Engineer: The target is the ATP-dependent Clp protease adaptor protein ClpS from Synechocystis: MATEVLNKPSNSTIRKHAPRYRVLLHNDDFNSMEHVVQTLIQTVAGMTQPQAVDIMMEAHVNGMSLVITCELEHAEFYCETLRSHGLSSTIEPDE

The starting nanobody, numbered sequentially like the target, is: QVKLQESGGGLVQPGESLTLSCAVSVRISDLAYMGWYRQAPGKQREMVASITDSGKLLYLDSVKGRFTVSRDNTKNTVKLQMNSLKPEDTAIYYCNAFQIEDYTSNEYWGQGTQVTVSS

Analyst: All structures and binding effects here are computed estimates that only experiments could confirm.

Engineer: Characterise the effect of the binder substitutions Y59S, F98L, I100V and Y103N.

Analyst: Strongly unfavourable: predicted binding suffers. Binder Phe98 originally rests on target Met33, and binder Ile100 on target Val37 and Gln49. Shrinking both may loosen that packing, but the variant has no reliable pose to inspect.

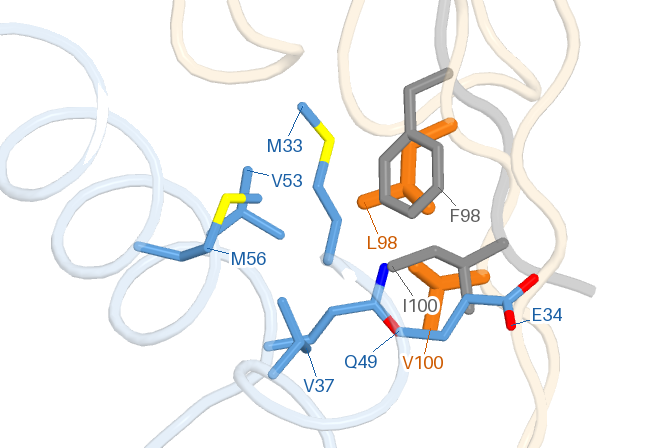
F98L and I100V near target Met33, Val37 and Gln49, with old side chains gray, new ones orange and target residues blue. These views use one predicted model apiece and draw its polar contacts as dashes; the text goes by what most predictions agree on, which may be fewer bonds.

Engineer: True or false: M34V, F98N, E101P and E107D would cost some binding.

Analyst: False; predicted binding is about the same. In the binder's CDR3 loop, Asn98 gives up target Met33 while Pro101 gains packing against target Gln49, perhaps an even trade. The starting design stays.

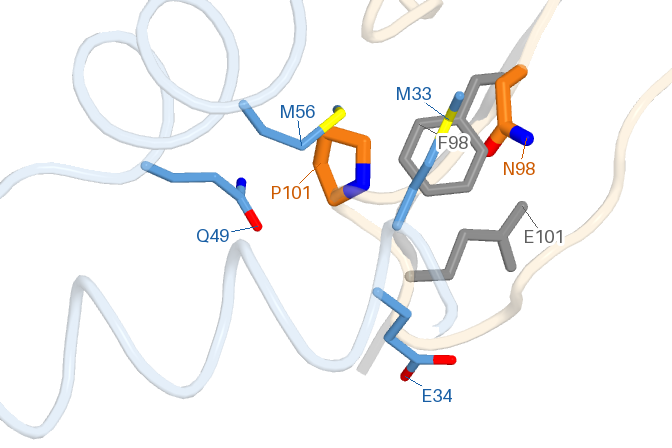
F98N and E101P near target Met33 and Gln49.

Engineer: Does the L58P variant lose affinity?

Analyst: Yes, a large loss is predicted, with no dependable pose. Binder Leu58, in CDR2, lies against Met57, Glu58 and Val61 on a target helix. Proline has less reach and no backbone NH, so it probably sacrifices packing and distorts the strand.

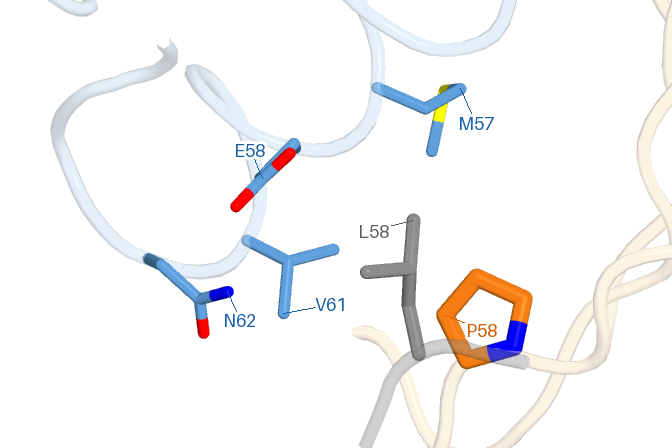
L58P beside target Met57, Glu58 and Val61.

Engineer: Are S50H, S54H, L58S and I100L expected to increase affinity?

Analyst: No; a decrease is expected. The new pose is uncertain, but binder Ser54's hydrogen bond to target Asp54 is at risk, and a small, polar serine probably cannot replace binder Leu58's packing.

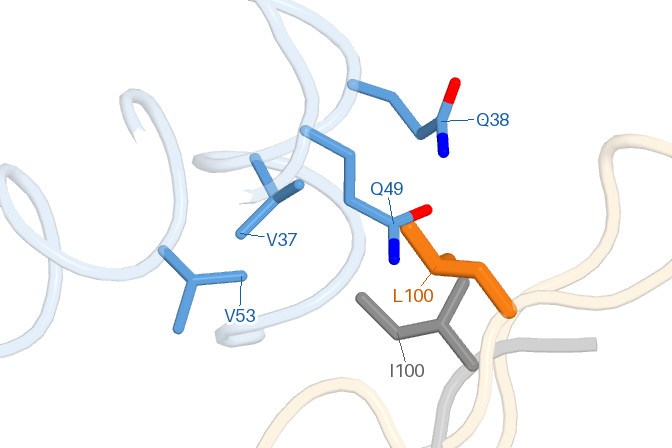
I100L near target Val37 and Gln49.

Engineer: How do L58G, I100T, Y103I and S105W affect binding?

Analyst: Unfavourably: modelled binding suffers. Glycine strips away binder Leu58's side chain, and bulky tryptophan replaces binder Ser105, which hydrogen-bonds to target Glu34. Either could matter, though the new contacts are unresolved.

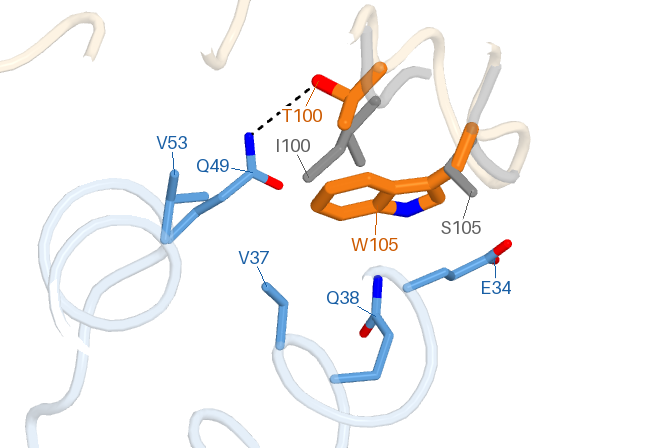
S105W and I100T near target Glu34, Val37 and Gln49.

Engineer: True or false: Y33F, F98N, Y103G and T104S would weaken binding.

Analyst: False; a gain is predicted, making this the best design so far. Binder Phe33 still covers target Met33 and Met57, so the hydroxyl seems dispensable. Binder Gly103 and Ser104 form backbone hydrogen bonds to target Glu34, as binder Ile100 does to target Gln49. Glycine's flexibility may let CDR3 settle, outweighing the hydrogen bonds lost by binder Tyr37 and Ser105, but no substitution is isolated.

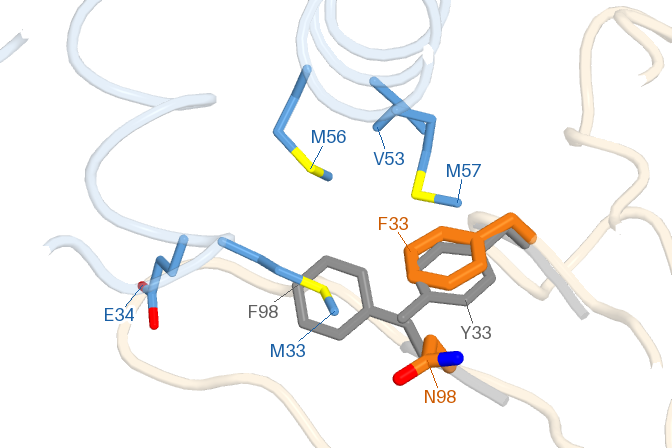
Y33F and F98N near target Met33 and Met57.

Engineer: Does that design lose affinity with F33V, L58H, I100P and S104A?

Analyst: Yes, predicted affinity falls sharply, and no clear pose emerges. Binder Phe33 and Leu58 both touch target Met57; a short valine and a more polar histidine probably suit that greasy surface less well.

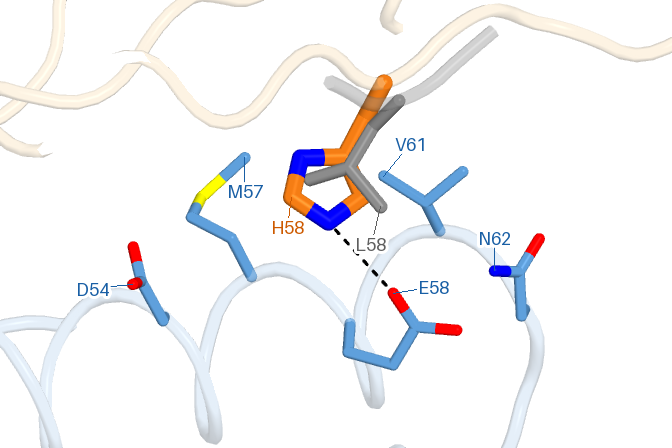
L58H beside target Met57, Glu58 and Val61.

Engineer: Should F33G, L58P, E101L and G103Q raise affinity?

Analyst: No; a large decrease is expected, without a trustworthy pose. The variant repeats L58P, already damaging alone, and removes the binder ring that covers target Met33 and Met57.

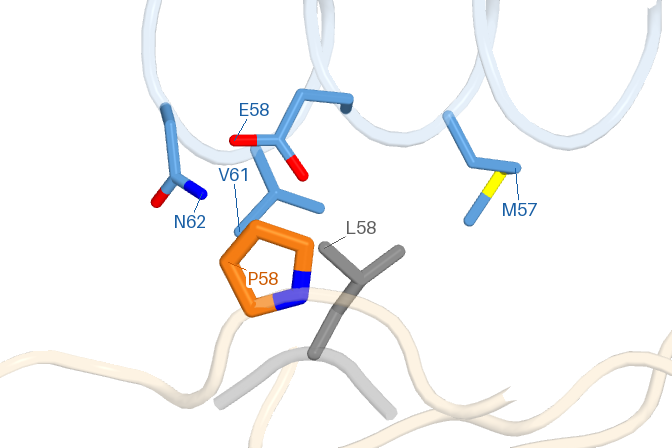
L58P laid onto the earlier design's pose, beside target Met57 and Val61.

Engineer: Characterise the effect of S50R, S54T, I100L and S105N.

Analyst: Unfavourable: computed binding weakens. Binder Arg50 forms a salt bridge with target Glu34, but the pose shifts. Binder Ala32, Phe33 and Met47 leave target Val53, Met57 and Val61, respectively. The new contacts apparently fail to repay that hydrophobic packing.

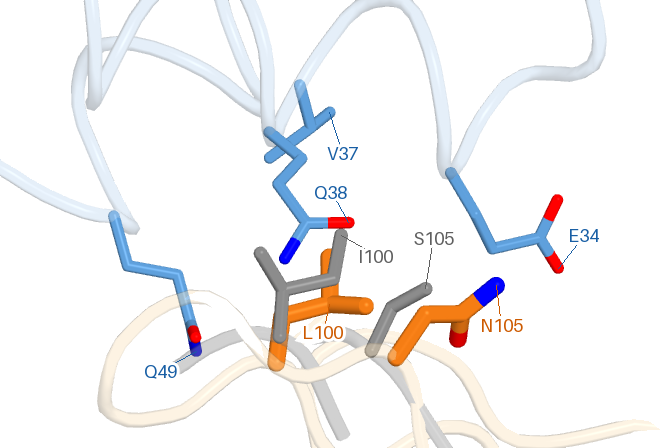
I100L and S105N near target Glu34 and Val37, with the old binder laid onto the new pose.

Engineer: True or false: S50A, S54A, L58Y and I100L would cost binding.

Analyst: True, a large loss is predicted. Binder Tyr58 keeps the helix packing and hydrogen-bonds to target Asp54, a partner that binder Ala54 loses. Binder Thr52 and Lys56 also stop packing against target Met57 and Glu58, so the larger ring may displace its neighbours.

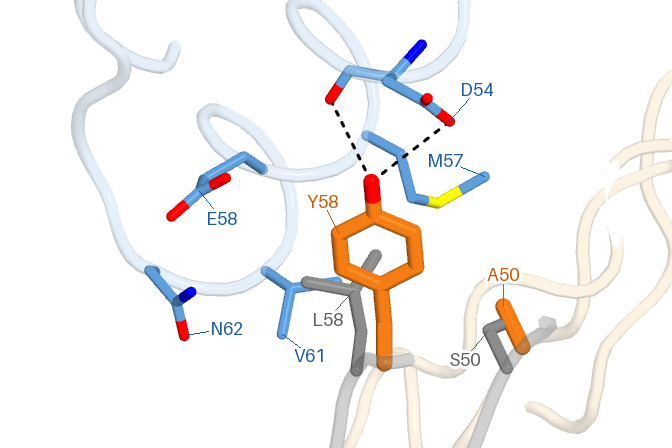
L58Y and S50A near target Asp54, Met57 and Glu58.

Engineer: Does the variant with S50K, D53G, N98S and I100L lose affinity?

Analyst: Yes, modelled affinity drops steeply. Apart from binder Ile100, with its backbone bond to target Gln49, the replaced residues only graze the target. With no reliable new pose, the contacts leave this unexplained.

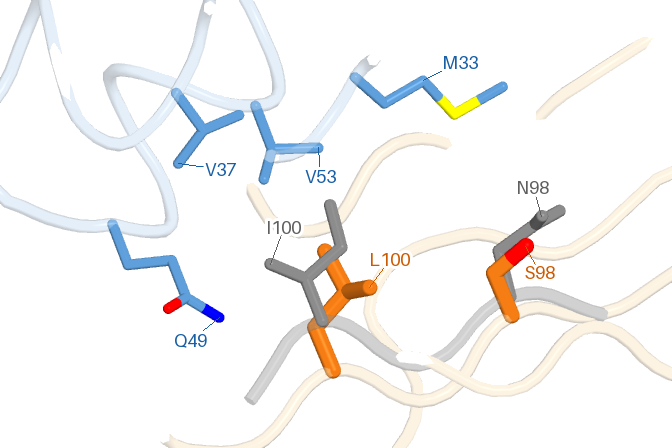
I100L and N98S laid onto the earlier design's pose, near target Met33, Val37 and Gln49.

Engineer: Are L58P, D102I, S104Q and S105N expected to increase affinity?

Analyst: No; a large decrease is expected. The binder cannot be placed confidently, and proline's disruption of packing against target Met57 and Val61 could be sufficient explanation.

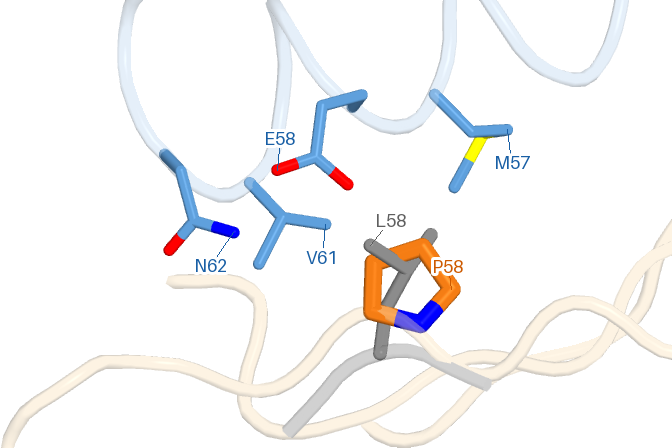
L58P near target Met57, Glu58 and Val61.

Engineer: What is the effect of T52A, K56I, L58I and S105T?

Analyst: Very unfavourable for predicted binding. The side chains of binder Thr52, hydrogen-bonded to target Asp54, and binder Lys56, salt-bridged to target Glu58, become nonpolar. That may leave both acids unpartnered, though the pose is uncertain.

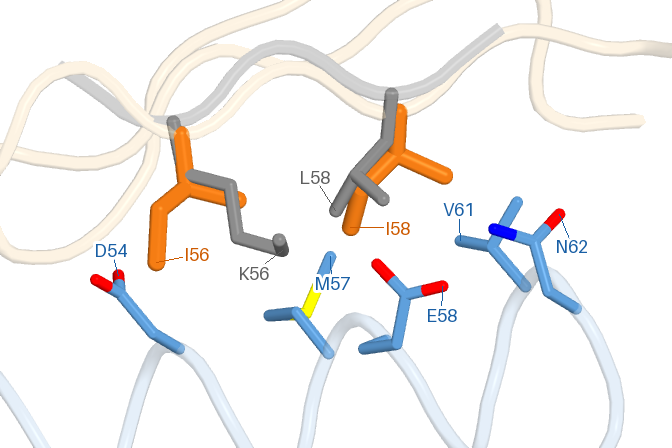
L58I and K56I laid onto the earlier design's pose, near target Asp54, Met57 and Glu58.

Engineer: True or false: S54A, I100T, D102N and G103T would reduce binding.

Analyst: True, predicted binding is far weaker, with no settled pose. Alanine lacks the hydroxyl that binder Ser54 offers target Asp54, and threonine may hinder binder Gly103's backbone approach to target Glu34.

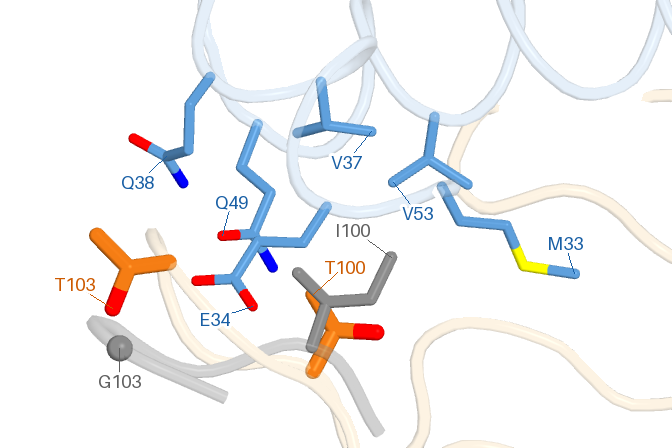
I100T and G103T laid onto the earlier design's pose, near target Glu34 and Gln49.

Engineer: Does the D53I variant lose affinity?

Analyst: No, it gains predicted affinity and becomes the best design so far. Binder Asp53 only brushes target Pro50, whereas isoleucine packs against it. A hydrocarbon side chain plausibly suits that nonpolar ring better than a charged one.

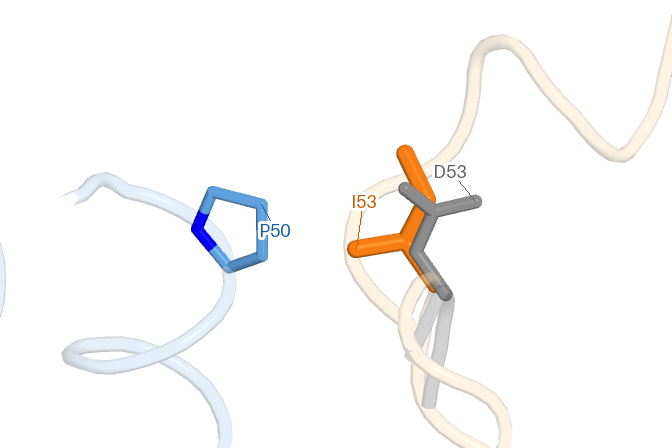
D53I beside target Pro50.

Engineer: Is adding A32S, M34V, L58I and G103M expected to increase affinity?

Analyst: Yes, an increase is expected, and all four carry forward. Binder Ile58 keeps leucine's partners, while Met103 loses the backbone bond to target Glu34. Binder Tyr37 regains its hydrogen bond to target His60, binder Met47 reaches target Met57, and binder Tyr59's backbone bonds to target Asn62. This suggests better seating along the helix, attributable only to the set.

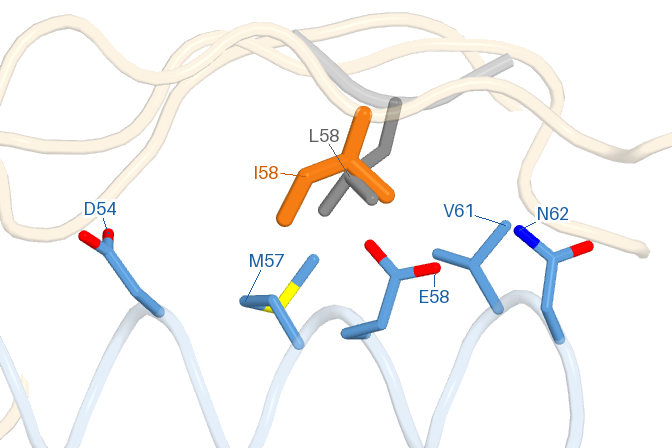
L58I beside target Met57, Val61 and Asn62.

Engineer: Characterise the effect of I53K, I58L, N98L and E107D on that design.

Analyst: Strongly unfavourable: computed binding suffers. Binder Leu98 gains target Met33, but binder Lys53 abandons target Pro50, and the backbone bonds from binder Tyr59 and Asp61 to target Asn62 disappear. Those losses probably dominate.

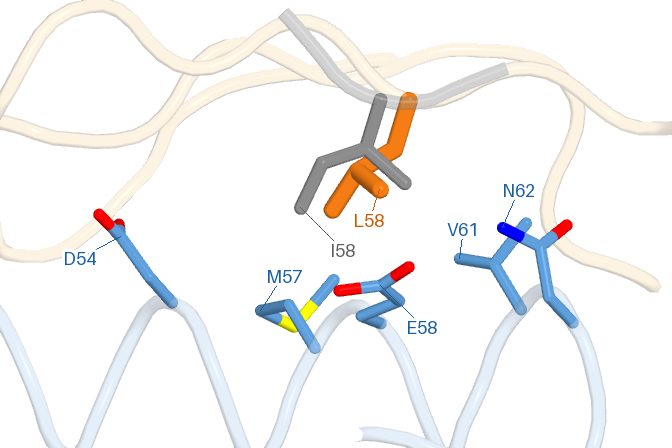
I58L beside target Met57, Val61 and Asn62.

Engineer: True or false: S32I, I58L, Y59K and E101D would cost binding.

Analyst: True, a large loss is predicted. Binder Ile32 gains packing on target Val53, but backbone bonds to target Asn62 and Gln49 vanish. Both variants restoring binder Leu58 lose target Asn62, hinting that isoleucine helps position the adjoining backbone.

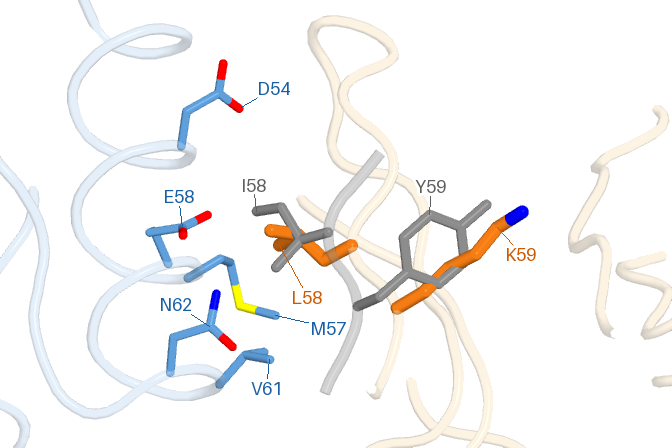
I58L and Y59K near target Val61 and Asn62.

Engineer: Does the variant with T52S, S54R, D102E and S104A lose affinity?

Analyst: Yes, predicted affinity is far lower, despite a salt bridge from binder Arg54 to target Asp54. Binder Ser52 keeps threonine's hydrogen bond but loses its packing on target Val53 and Met57. The missing methyl may matter, as may arginine's bulk.

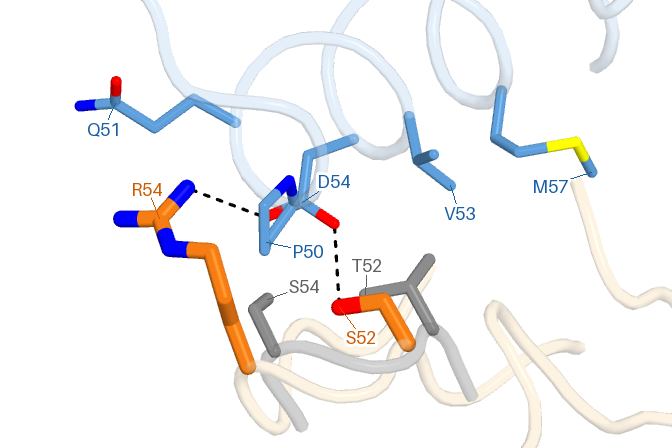
S54R and T52S near target Pro50, Val53, Asp54 and Met57.

Engineer: Which design is best overall?

Analyst: It carries A32S, Y33F, M34V, D53I, L58I, F98N, Y103M and T104S, with a confidently modelled interface and far better predicted binding than the start: QVKLQESGGGLVQPGESLTLSCAVSVRISDLSFVGWYRQAPGKQREMVASITISGKLIYLDSVKGRFTVSRDNTKNTVKLQMNSLKPEDTAIYYCNANQIEDMSSNEYWGQGTQVTVSS

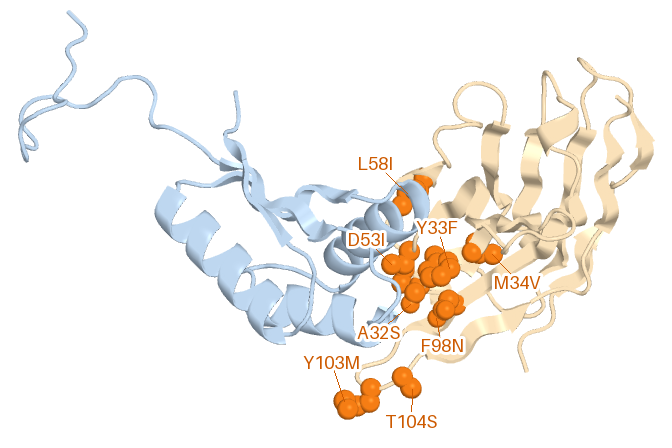
The final complex, with the target pale blue, the binder pale orange and side chains that differ from the start as orange spheres.

Engineer: What does this target want from a binder?

Analyst: The predictions favour hydrophobic cover for its helices: binder Phe33 on target Met33 and Met57, binder Met47 and Ile58 on target Met57 and Val61, and binder Ile53 on target Pro50. They also favour small hydroxyl side chains, binder Thr52 and Ser54, facing target Asp54, with binder Lys56 alongside.

Around that core, binder Tyr37 hydrogen-bonds to target His60, the backbone of binder Tyr59 and Asp61 holds target Asn62, and binder Ile100 and Ser105 together engage target Glu34, Val37 and Gln49.

Most of these preferences are inferred from grouped substitutions. The predictions argue directly against proline at binder position 58, and more tentatively against shrinking position 33, placing charge at 53, or trading hydrophobic packing for a new salt bridge.